Antibody mutations against L-rhamnose mutarotase

The target is L-rhamnose mutarotase from Clostridia: MEKYTWRAVIKEGMKEEYIRRHDAIWPEMVEVLKEAGVCNYTIWCDGNDLFGYYECEKGLVHALKVQAESEVVARWDISMEPIMTMFQEKPEQVFFLE

The starting Fv, with heavy chain (HC) and light chain (LC) each numbered sequentially: VH: QVQLVQSGAEVKKPGSSVKVSCKASGYSITGYFQHWVRQAPGQGLEWIGYIWLLVDDTEYNQKFKDKATITADESTNTAYMELSSLRSEDTAVYYCARSKAYIDYWGQGTLVTVSS VL: DIQMTQSPSTLSASVGDRVTITCSASSSVKNVHWYQQKPGKAPKLLIYTTSKLFSGVPARFSGSGSGTEFTLTISSLQPDDFATYYCHQNNERPWTFGQGTKVEVK

Predicted starting complex, target first:
């Protein structure tokens, strides 16, 4: 199953708000992520550093494309701009144990 | 400031080909769908297809599948569309445009005229 | 293919008029987007996701609708608003536009 990872940083003072917004994640965002085949999605925070990981039941290209074309995701991303900054470089997988 | 600047007008003979360029500034083309849209004289807008460099994905309107070839070059931040086997009905203004969930910015258009 | 049919094809109006343009889809779509095009110019985005104003678009523009029926309204027509308007669906491939509605001076 293909995997996707991302990194971001929470803007100063925004950690509680970041958590609160994910605790109250939009039902339509959950719906888009399911449509995209996203599963086992975890987000880890160390200080203000974020690491996201998910798996792609329908393949990575499908997952990325459904999200990129989604008006819900576009709205979510805009709402998160004052909270966090996404890194453009993606983490590299350096180990895998089946 | 997002901007899409297209190559200049072209006059072509039937049977030849043309390649139109679309240079983007103010953003990286890799993260957006780069579309091409056609408008024949006095007509409406027709979607041709797109390229999405992030995952090397291209899609075409079936009408244009054998007519248009869409490519892009990340190092120059430029998208391209080549039209082959030109005929008089290919005379139109061709626009590039970018999107994620919707098209938000357009190039200025490139007039391609096909005449004997 | 989802056909987008606009009504009217041409509309004569005066400055200050309320203008309504309709867009009918041949099957249900989630949203439409509206574009303005002036002669010799590229289209410009006015309304995205059926009802949301794009940055810098005057508040006299509004959009509404759902399913197969959508509208663009200009509450009080201004001289800058004489143009051709297109609705657009990106729900299904191929993406399609309405045939356009030309708003011209009366």
């Amino acid at each position: 199953m293909e995997k996707y990872t991302w990194r971001a940083v929470i803007k100063e003072g925004m950690k509680e708000e970041y958590i609160r917004r994910h605790d109250a994640i939009w039902p339509e965002m959950v719906e888009v992520l399911k449509e995209a085949g996203v599963c086992n999605y975890t987000i880890w925070c160390d200080g203000n550093d974020l690491f996201g990981y998910y798996e792609c039941e329908k393949g990575l290209v499908h997952a990325l494309k459904v999200q990129a074309e989604s008006e819900v995701v576009a709205r979510w991303d805009i709402s998160m701009e004052p909270i966090m900054t996404m890194f453009q470089e993606k983490p590299e997988q350096v180990f895998f144990l089946e | 400031q997002v901007q899409l600047v297209q190559s200049g007008a072209e006059v072509k003979k039937p049977g030849s080909s043309v390649k139109v360029s679309c240079k983007a500034s103010g953003y990286s083309i890799t993260g957006y769908f780069q579309h091409w849209v056609r408008q024949a004289p006095g007509q409406g807008l027709e979607w041709i297809g797109y390229i999405w460099l992030l995952v090397d994905d291209t899609e075409y309107n079936q009408k244009f599948k054998d007519k248009a070839t869409i490519t892009a070059d990340e190092s120059t931040n430029t998208a391209y569309m080549e039209l082959s086997s030109l005929r008089s009905e290919d005379t139109a203004v061709y626009y590039c445009a970018r999107s994620k969930a919707y098209i938000d910015y357009w190039g200025q258009g490139t007039l391609v005229t096909v005449s004997s | 293919d989802i056909q987008m049919t606009q009504s009217p094809s041409t509309l004569s109006a005066s400055v200050g008029d309320r203008v309504t343009i309709t867009c009918s889809a041949s099957s249900s779509v989630k949203n439409v987007h509206w574009y303005q095009q002036k002669p010799g110019k590229a289209p410009k985005l006015l309304i995205y996701t059926t009802s949301k104003l794009f940055s810098g678009v005057p508040a006299r523009f509004s959009g509404s609708g759902s399913g197969t029926e959508f509208t663009l309204t200009i509450s009080s027509l201004q001289p800058d608003d004489f143009a051709t308007y297109y609705c657009h669906q990106n729900n299904e491939r191929p993406w399609t536009f309405g045939q356009g509605t030309k708003v011209e001076v009366k």

Nothing here is measured in the laboratory; all structures and binding effects are computed.

1. What does HC Phe33Trp do in CDR-H1? Prediction: It greatly diminishes binding relative to the starting design, which is the incumbent. Phe33 rests against Lys65, Ala68 and Glu69 on a target helix, whereas the mutant cannot be placed reliably. The larger indole may not fit there.

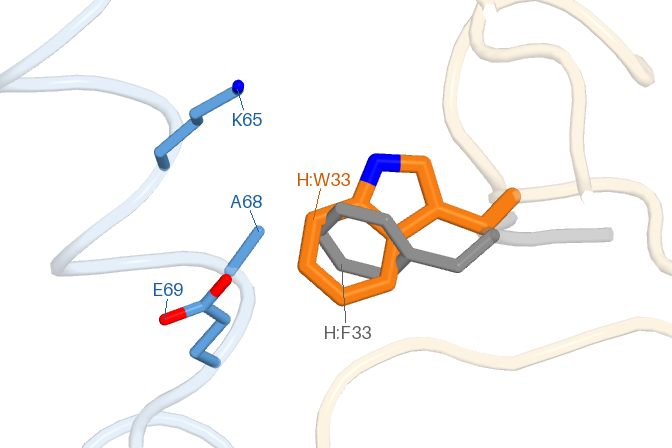
HC Phe33Trp, with the old side chain in gray, the new one in orange and target Lys65, Ala68 and Glu69 in blue. In every panel, a dashed line is a polar contact in that particular model; the text counts only contacts that most of the models share.

2. How does HC Asp57Asn fare in CDR-H2? Prediction: Affinity decreases. Asp57 forms a salt bridge with target Lys65, while the neutral amide only leans on target Val61. The shapes are similar, so the charge probably matters.

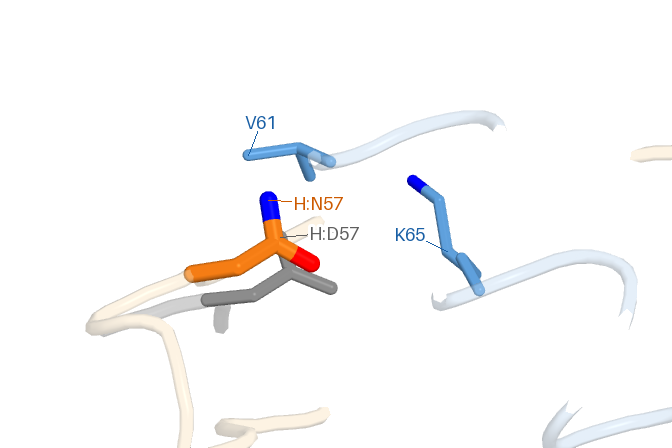
HC Asp57Asn with target Val61 and Lys65.

3. What follows from HC Ala101Arg in CDR-H3? Prediction: The design underperforms in silico. Alanine packs against target Glu71; arginine adds a salt bridge to it and reaches target Glu69, Ser70 and Ala74. These gains do not explain the loss.

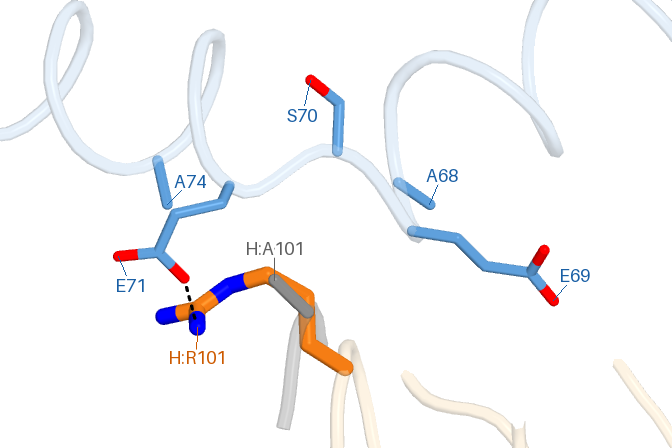
HC Ala101Arg with target Ala68 through Glu71 and Ala74.

4. What happens when HC Phe33Leu, HC Trp52Leu, HC Ala101Val and LC His33Tyr are combined? Prediction: The complex is strongly destabilized, and no dependable pose emerges. In the incumbent, Phe33 and Trp52 cover the target helix from Leu64 to Glu69, Ala101 touches target Glu71, and His33 hydrogen-bonds to it. Losing two aromatic rings could be costly, but no single mutation can be blamed.

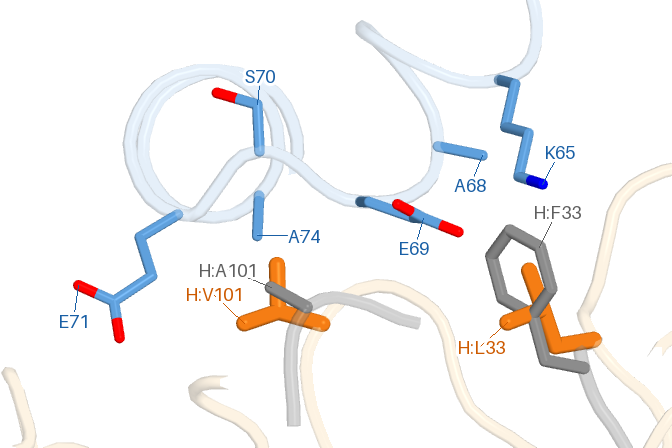
HC Ala101Val and HC Phe33Leu with target Lys65, Ala68 through Glu71 and Ala74.

5. What is the effect of LC His33Arg in CDR-L1? Prediction: Affinity is essentially unchanged. A hydrogen bond to target Glu71 becomes a salt bridge, and LC Lys52 no longer sits near the like-charged target Arg75. Either side chain seems an adequate partner for Glu71, and the incumbent keeps histidine.

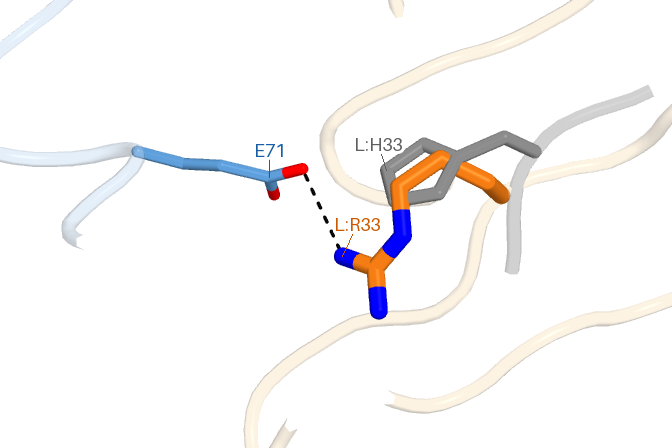
LC His33Arg with target Glu71.

6. How does LC Thr49Lys in CDR-L2 compare? Prediction: Affinity decreases sharply. Lysine keeps threonine's packing against target Glu71 and adds a salt bridge, so the contacts leave the drop unexplained. This position may suit only short side chains.

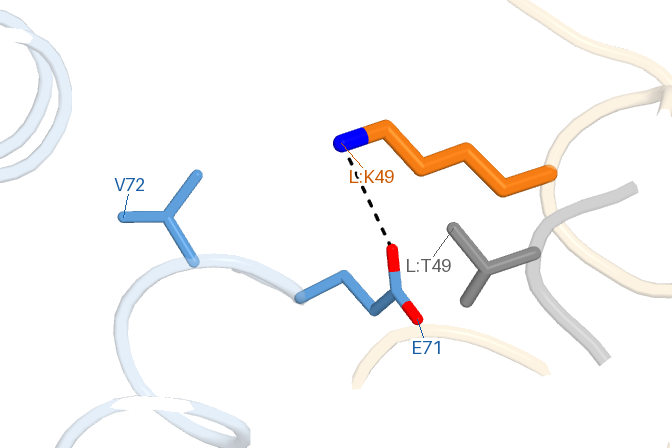
LC Thr49Lys with target Glu71 and Val72.

7. What comes of HC Phe33Trp, HC Trp52Arg, LC Asn31Arg and LC Lys52Gly together? Prediction: Binding is greatly diminished, with no trustworthy pose. The mutations replace both rings on the target helix, an asparagine that hydrogen-bonds to target Glu71, and the lysine near target Arg75. Phe33Trp is very damaging alone, so little can be learned about the other three. The starting design remains the incumbent.

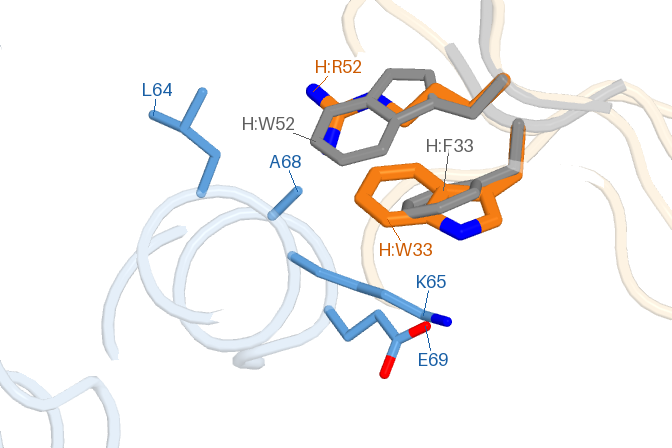
HC Phe33Trp and HC Trp52Arg, laid onto the earlier design's pose, with target Leu64, Lys65, Ala68 and Glu69.

8. What does HC Lys100Phe do in CDR-H3? Prediction: It destabilizes the complex. Lysine only grazes target Ala68 and Glu69, and phenylalanine packs against Ala68. That contact may not repay the loss of a positive charge near an acidic surface.

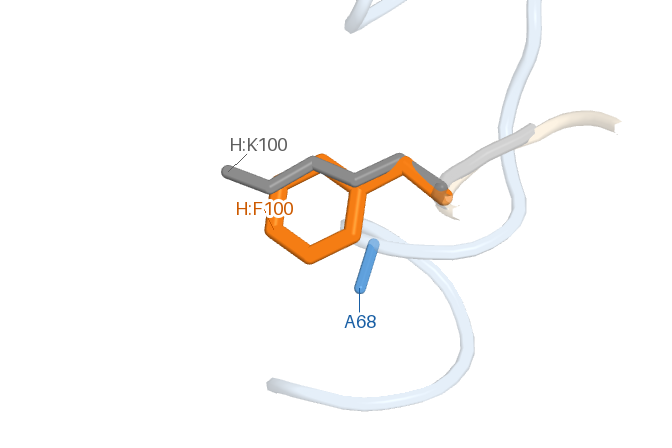
HC Lys100Phe with target Ala68.

9. How does HC Phe33Tyr fare? Prediction: It boosts binding, and this design becomes the incumbent. Phenylalanine's packing across target Lys65, Ala68 and Glu69 gives way to packing and a hydrogen bond at Glu69. Nearby, HC Val55 gains contact with target Leu64, while HC Ala101 stops packing against target Glu71. The hydroxyl plausibly satisfies the carboxylate without tryptophan's bulk.

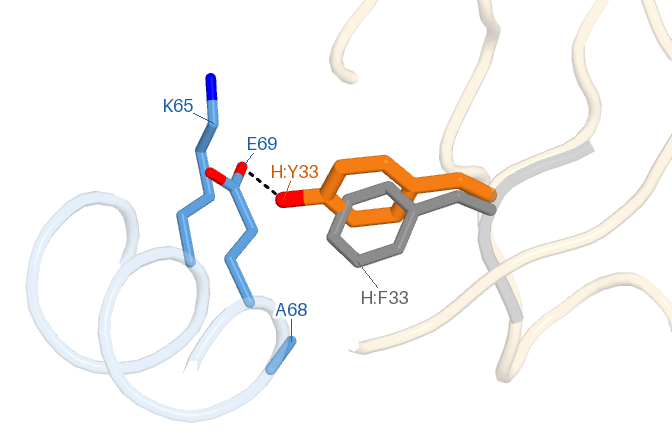
HC Phe33Tyr with target Lys65, Ala68 and Glu69.

10. What does HC Ala101Pro do alongside Tyr33? Prediction: Affinity holds about level, so alanine stays. Alanine makes a backbone hydrogen bond with target Ala68. Proline, which has no backbone NH, loses that bond but packs against target Glu69, Ser70 and Glu71. The two effects may cancel.

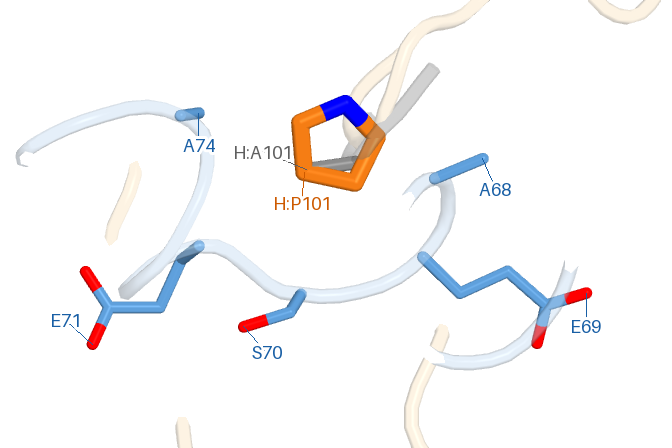
HC Ala101Pro with target Ala68 through Glu71 and Ala74.

11. And HC Ala101Tyr? Prediction: It performs about as well as the incumbent in silico and is not adopted. Tyrosine keeps the backbone bond and spreads over target Glu69, Ser70, Glu71 and Ala74. However, HC Glu59 loses its salt bridge to target Lys65, perhaps offsetting the extra packing.

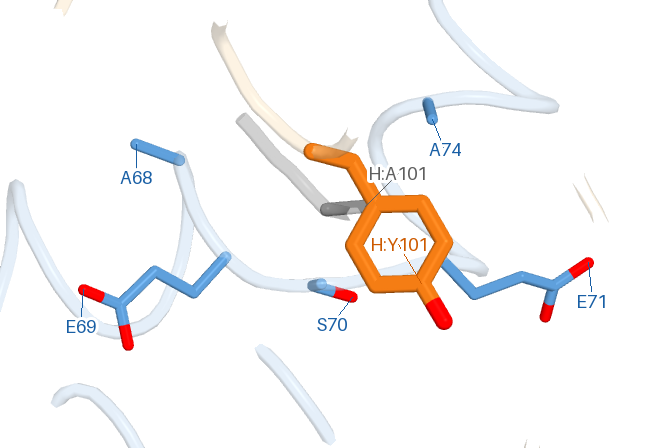
HC Ala101Tyr with target Ala68 through Glu71 and Ala74.

12. What is the effect of LC Thr49Ser? Prediction: The complex is about as stable as before, and threonine is retained. Without the methyl group, packing against target Glu71 dwindles to a faint touch, which suggests that this packing contributes little.

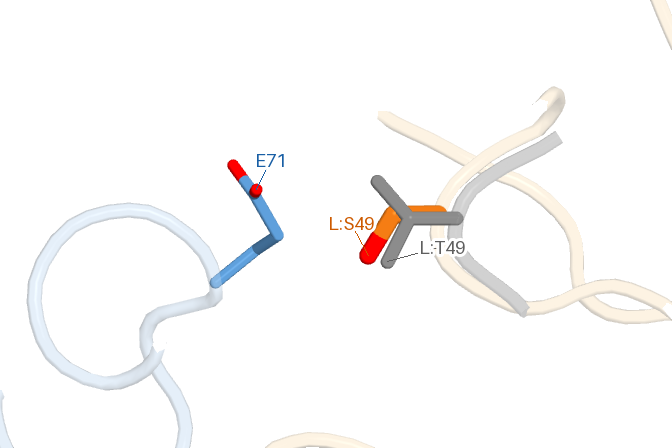
LC Thr49Ser with target Glu71.

13. What follows from HC Tyr102Arg in CDR-H3? Prediction: Affinity increases, making this the incumbent. Tyrosine has no persistent contact with the target, whereas arginine forms a salt bridge with target Glu71. That glutamate also gains packing from HC Ala101 and a hydrogen bond from LC Thr49. Since bridges to it from three other positions bring no benefit, placement seems to matter as much as charge.

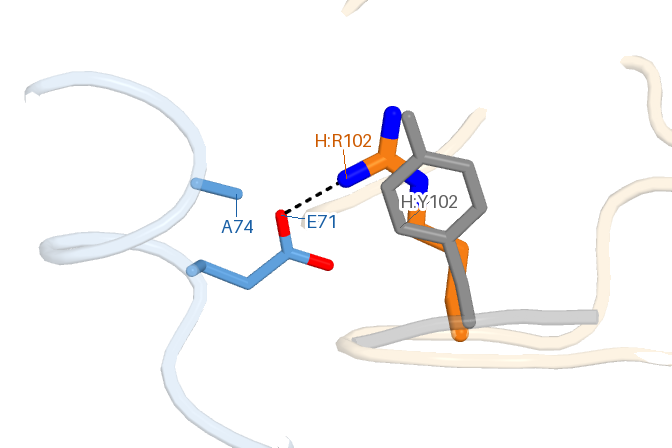
HC Tyr102Arg with target Glu71 and Ala74.

14. How does LC Trp95Asn fare in CDR-L3? Prediction: The design underperforms badly in silico. Tryptophan merely brushes target Glu69, and asparagine makes no lasting contact. So small a change hardly explains the result; the ring may instead support the loops where the two chains meet.

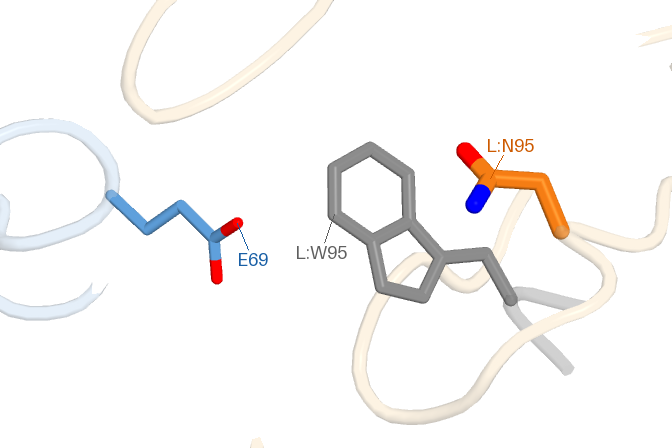
LC Trp95Asn with target Glu69.

15. What does HC Lys100Tyr do? Prediction: It diminishes binding. Like phenylalanine, tyrosine replaces lysine's glancing contacts with packing against target Ala68. Both rings fare worse, suggesting that lysine's charge or flexibility is useful.

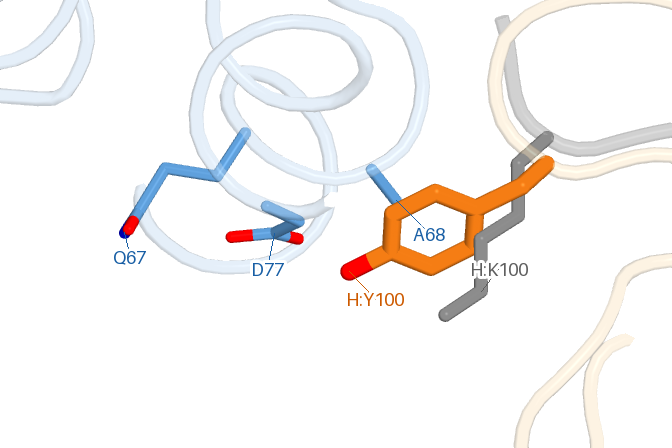
HC Lys100Tyr with target Gln67, Ala68 and Asp77.

16. What does HC Ala101Pro do with Arg102 present? Prediction: It stabilizes the complex and is carried into the incumbent. Alanine's backbone bond to target Ala68 is again lost, but packing extends from target Glu71 alone to Glu69, Ser70, Glu71 and Ala74. HC Lys100 also settles against Ala68. The mutation is neutral in design 10, so its value appears to depend on Arg102, possibly because proline stiffens the loop that presents the arginine.

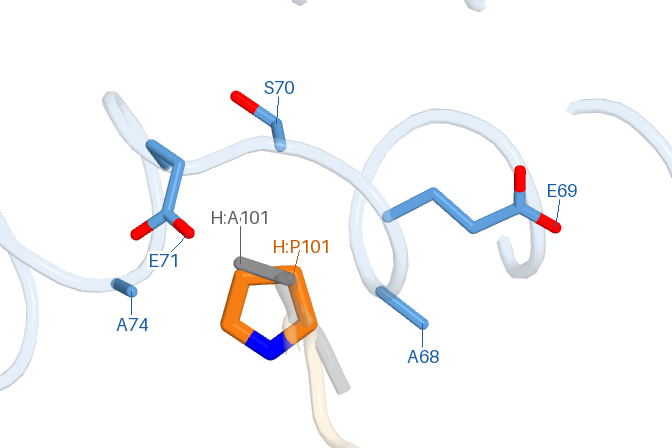
HC Ala101Pro with target Ala68 through Glu71 and Ala74.

17. What comes of combining HC Tyr50Phe, HC Leu54Phe and HC Val55Ala in CDR-H2 with LC Asn31Tyr in CDR-L1? Prediction: The design outperforms the incumbent in silico, and all four are kept. Where Leu54 has no steady contact, Phe54 packs against target Tyr4, Leu64 and Lys90 and makes a backbone hydrogen bond with Lys90. Tyr31 packs against target Glu71, which Asn31 no longer holds. In exchange, Phe50 gives up the hydrogen bond to target Lys65, Ala55 mostly withdraws from target Val61 and Leu64, and LC Thr49 loses its bond to Glu71. The new aromatic packing may outweigh these losses, but no mutation is tested alone.

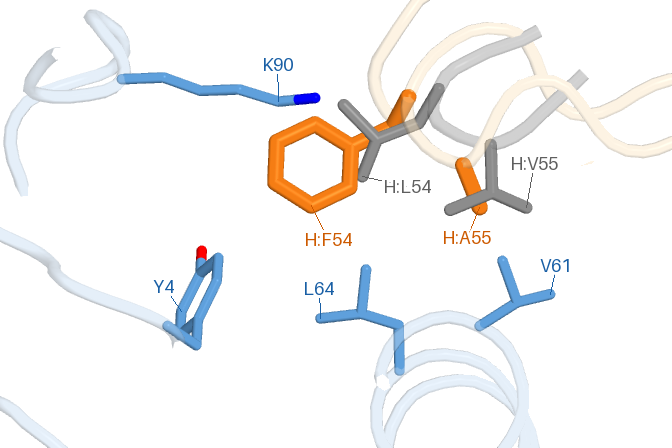
HC Leu54Phe and HC Val55Ala with target Tyr4, Val61, Leu64 and Lys90.

Design 17 is the best overall, with a confidently modelled interface and far higher predicted affinity than the start. It carries HC Phe33Tyr, Tyr50Phe, Leu54Phe, Val55Ala, Ala101Pro and Tyr102Arg, plus LC Asn31Tyr.

Final sequence: VH: QVQLVQSGAEVKKPGSSVKVSCKASGYSITGYYQHWVRQAPGQGLEWIGFIWLFADDTEYNQKFKDKATITADESTNTAYMELSSLRSEDTAVYYCARSKPRIDYWGQGTLVTVSS VL: DIQMTQSPSTLSASVGDRVTITCSASSSVKYVHWYQQKPGKAPKLLIYTTSKLFSGVPARFSGSGSGTEFTLTISSLQPDDFATYYCHQNNERPWTFGQGTKVEVK

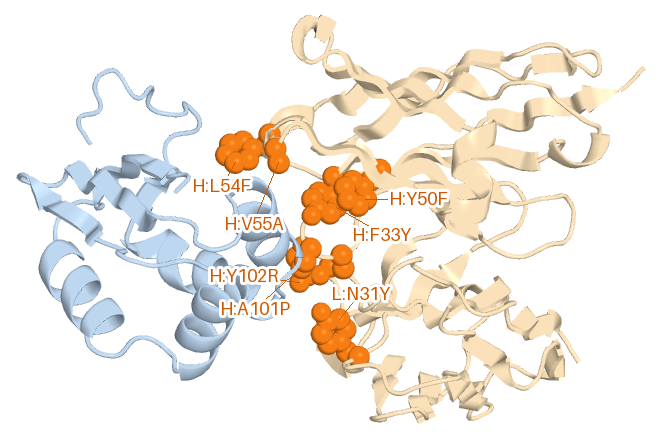
The final complex, with the target in pale blue, the binder in pale orange and side chains that differ from the start as orange spheres.

The predictions favor a binder that covers the target's helical surface from Val61 to Ala74 with rings and pairs its charges precisely. Target Lys65 takes acids at HC 57 and 59, with HC Trp52 packed alongside. Target Glu69 takes a hydrogen bond from HC Tyr33 and a salt bridge from LC Arg93. Target Glu71 is best served by HC Arg102 with proline at HC 101. Phenylalanine at HC 54 and tyrosine at LC 31 extend the contact, though they are supported only as part of a group.

The predictions disfavor tryptophan at HC 33, a neutral amide at HC 57, phenylalanine or tyrosine at HC 100, arginine at HC 101 and lysine at LC 49. They also favor keeping LC Trp95, even though it scarcely reaches the target.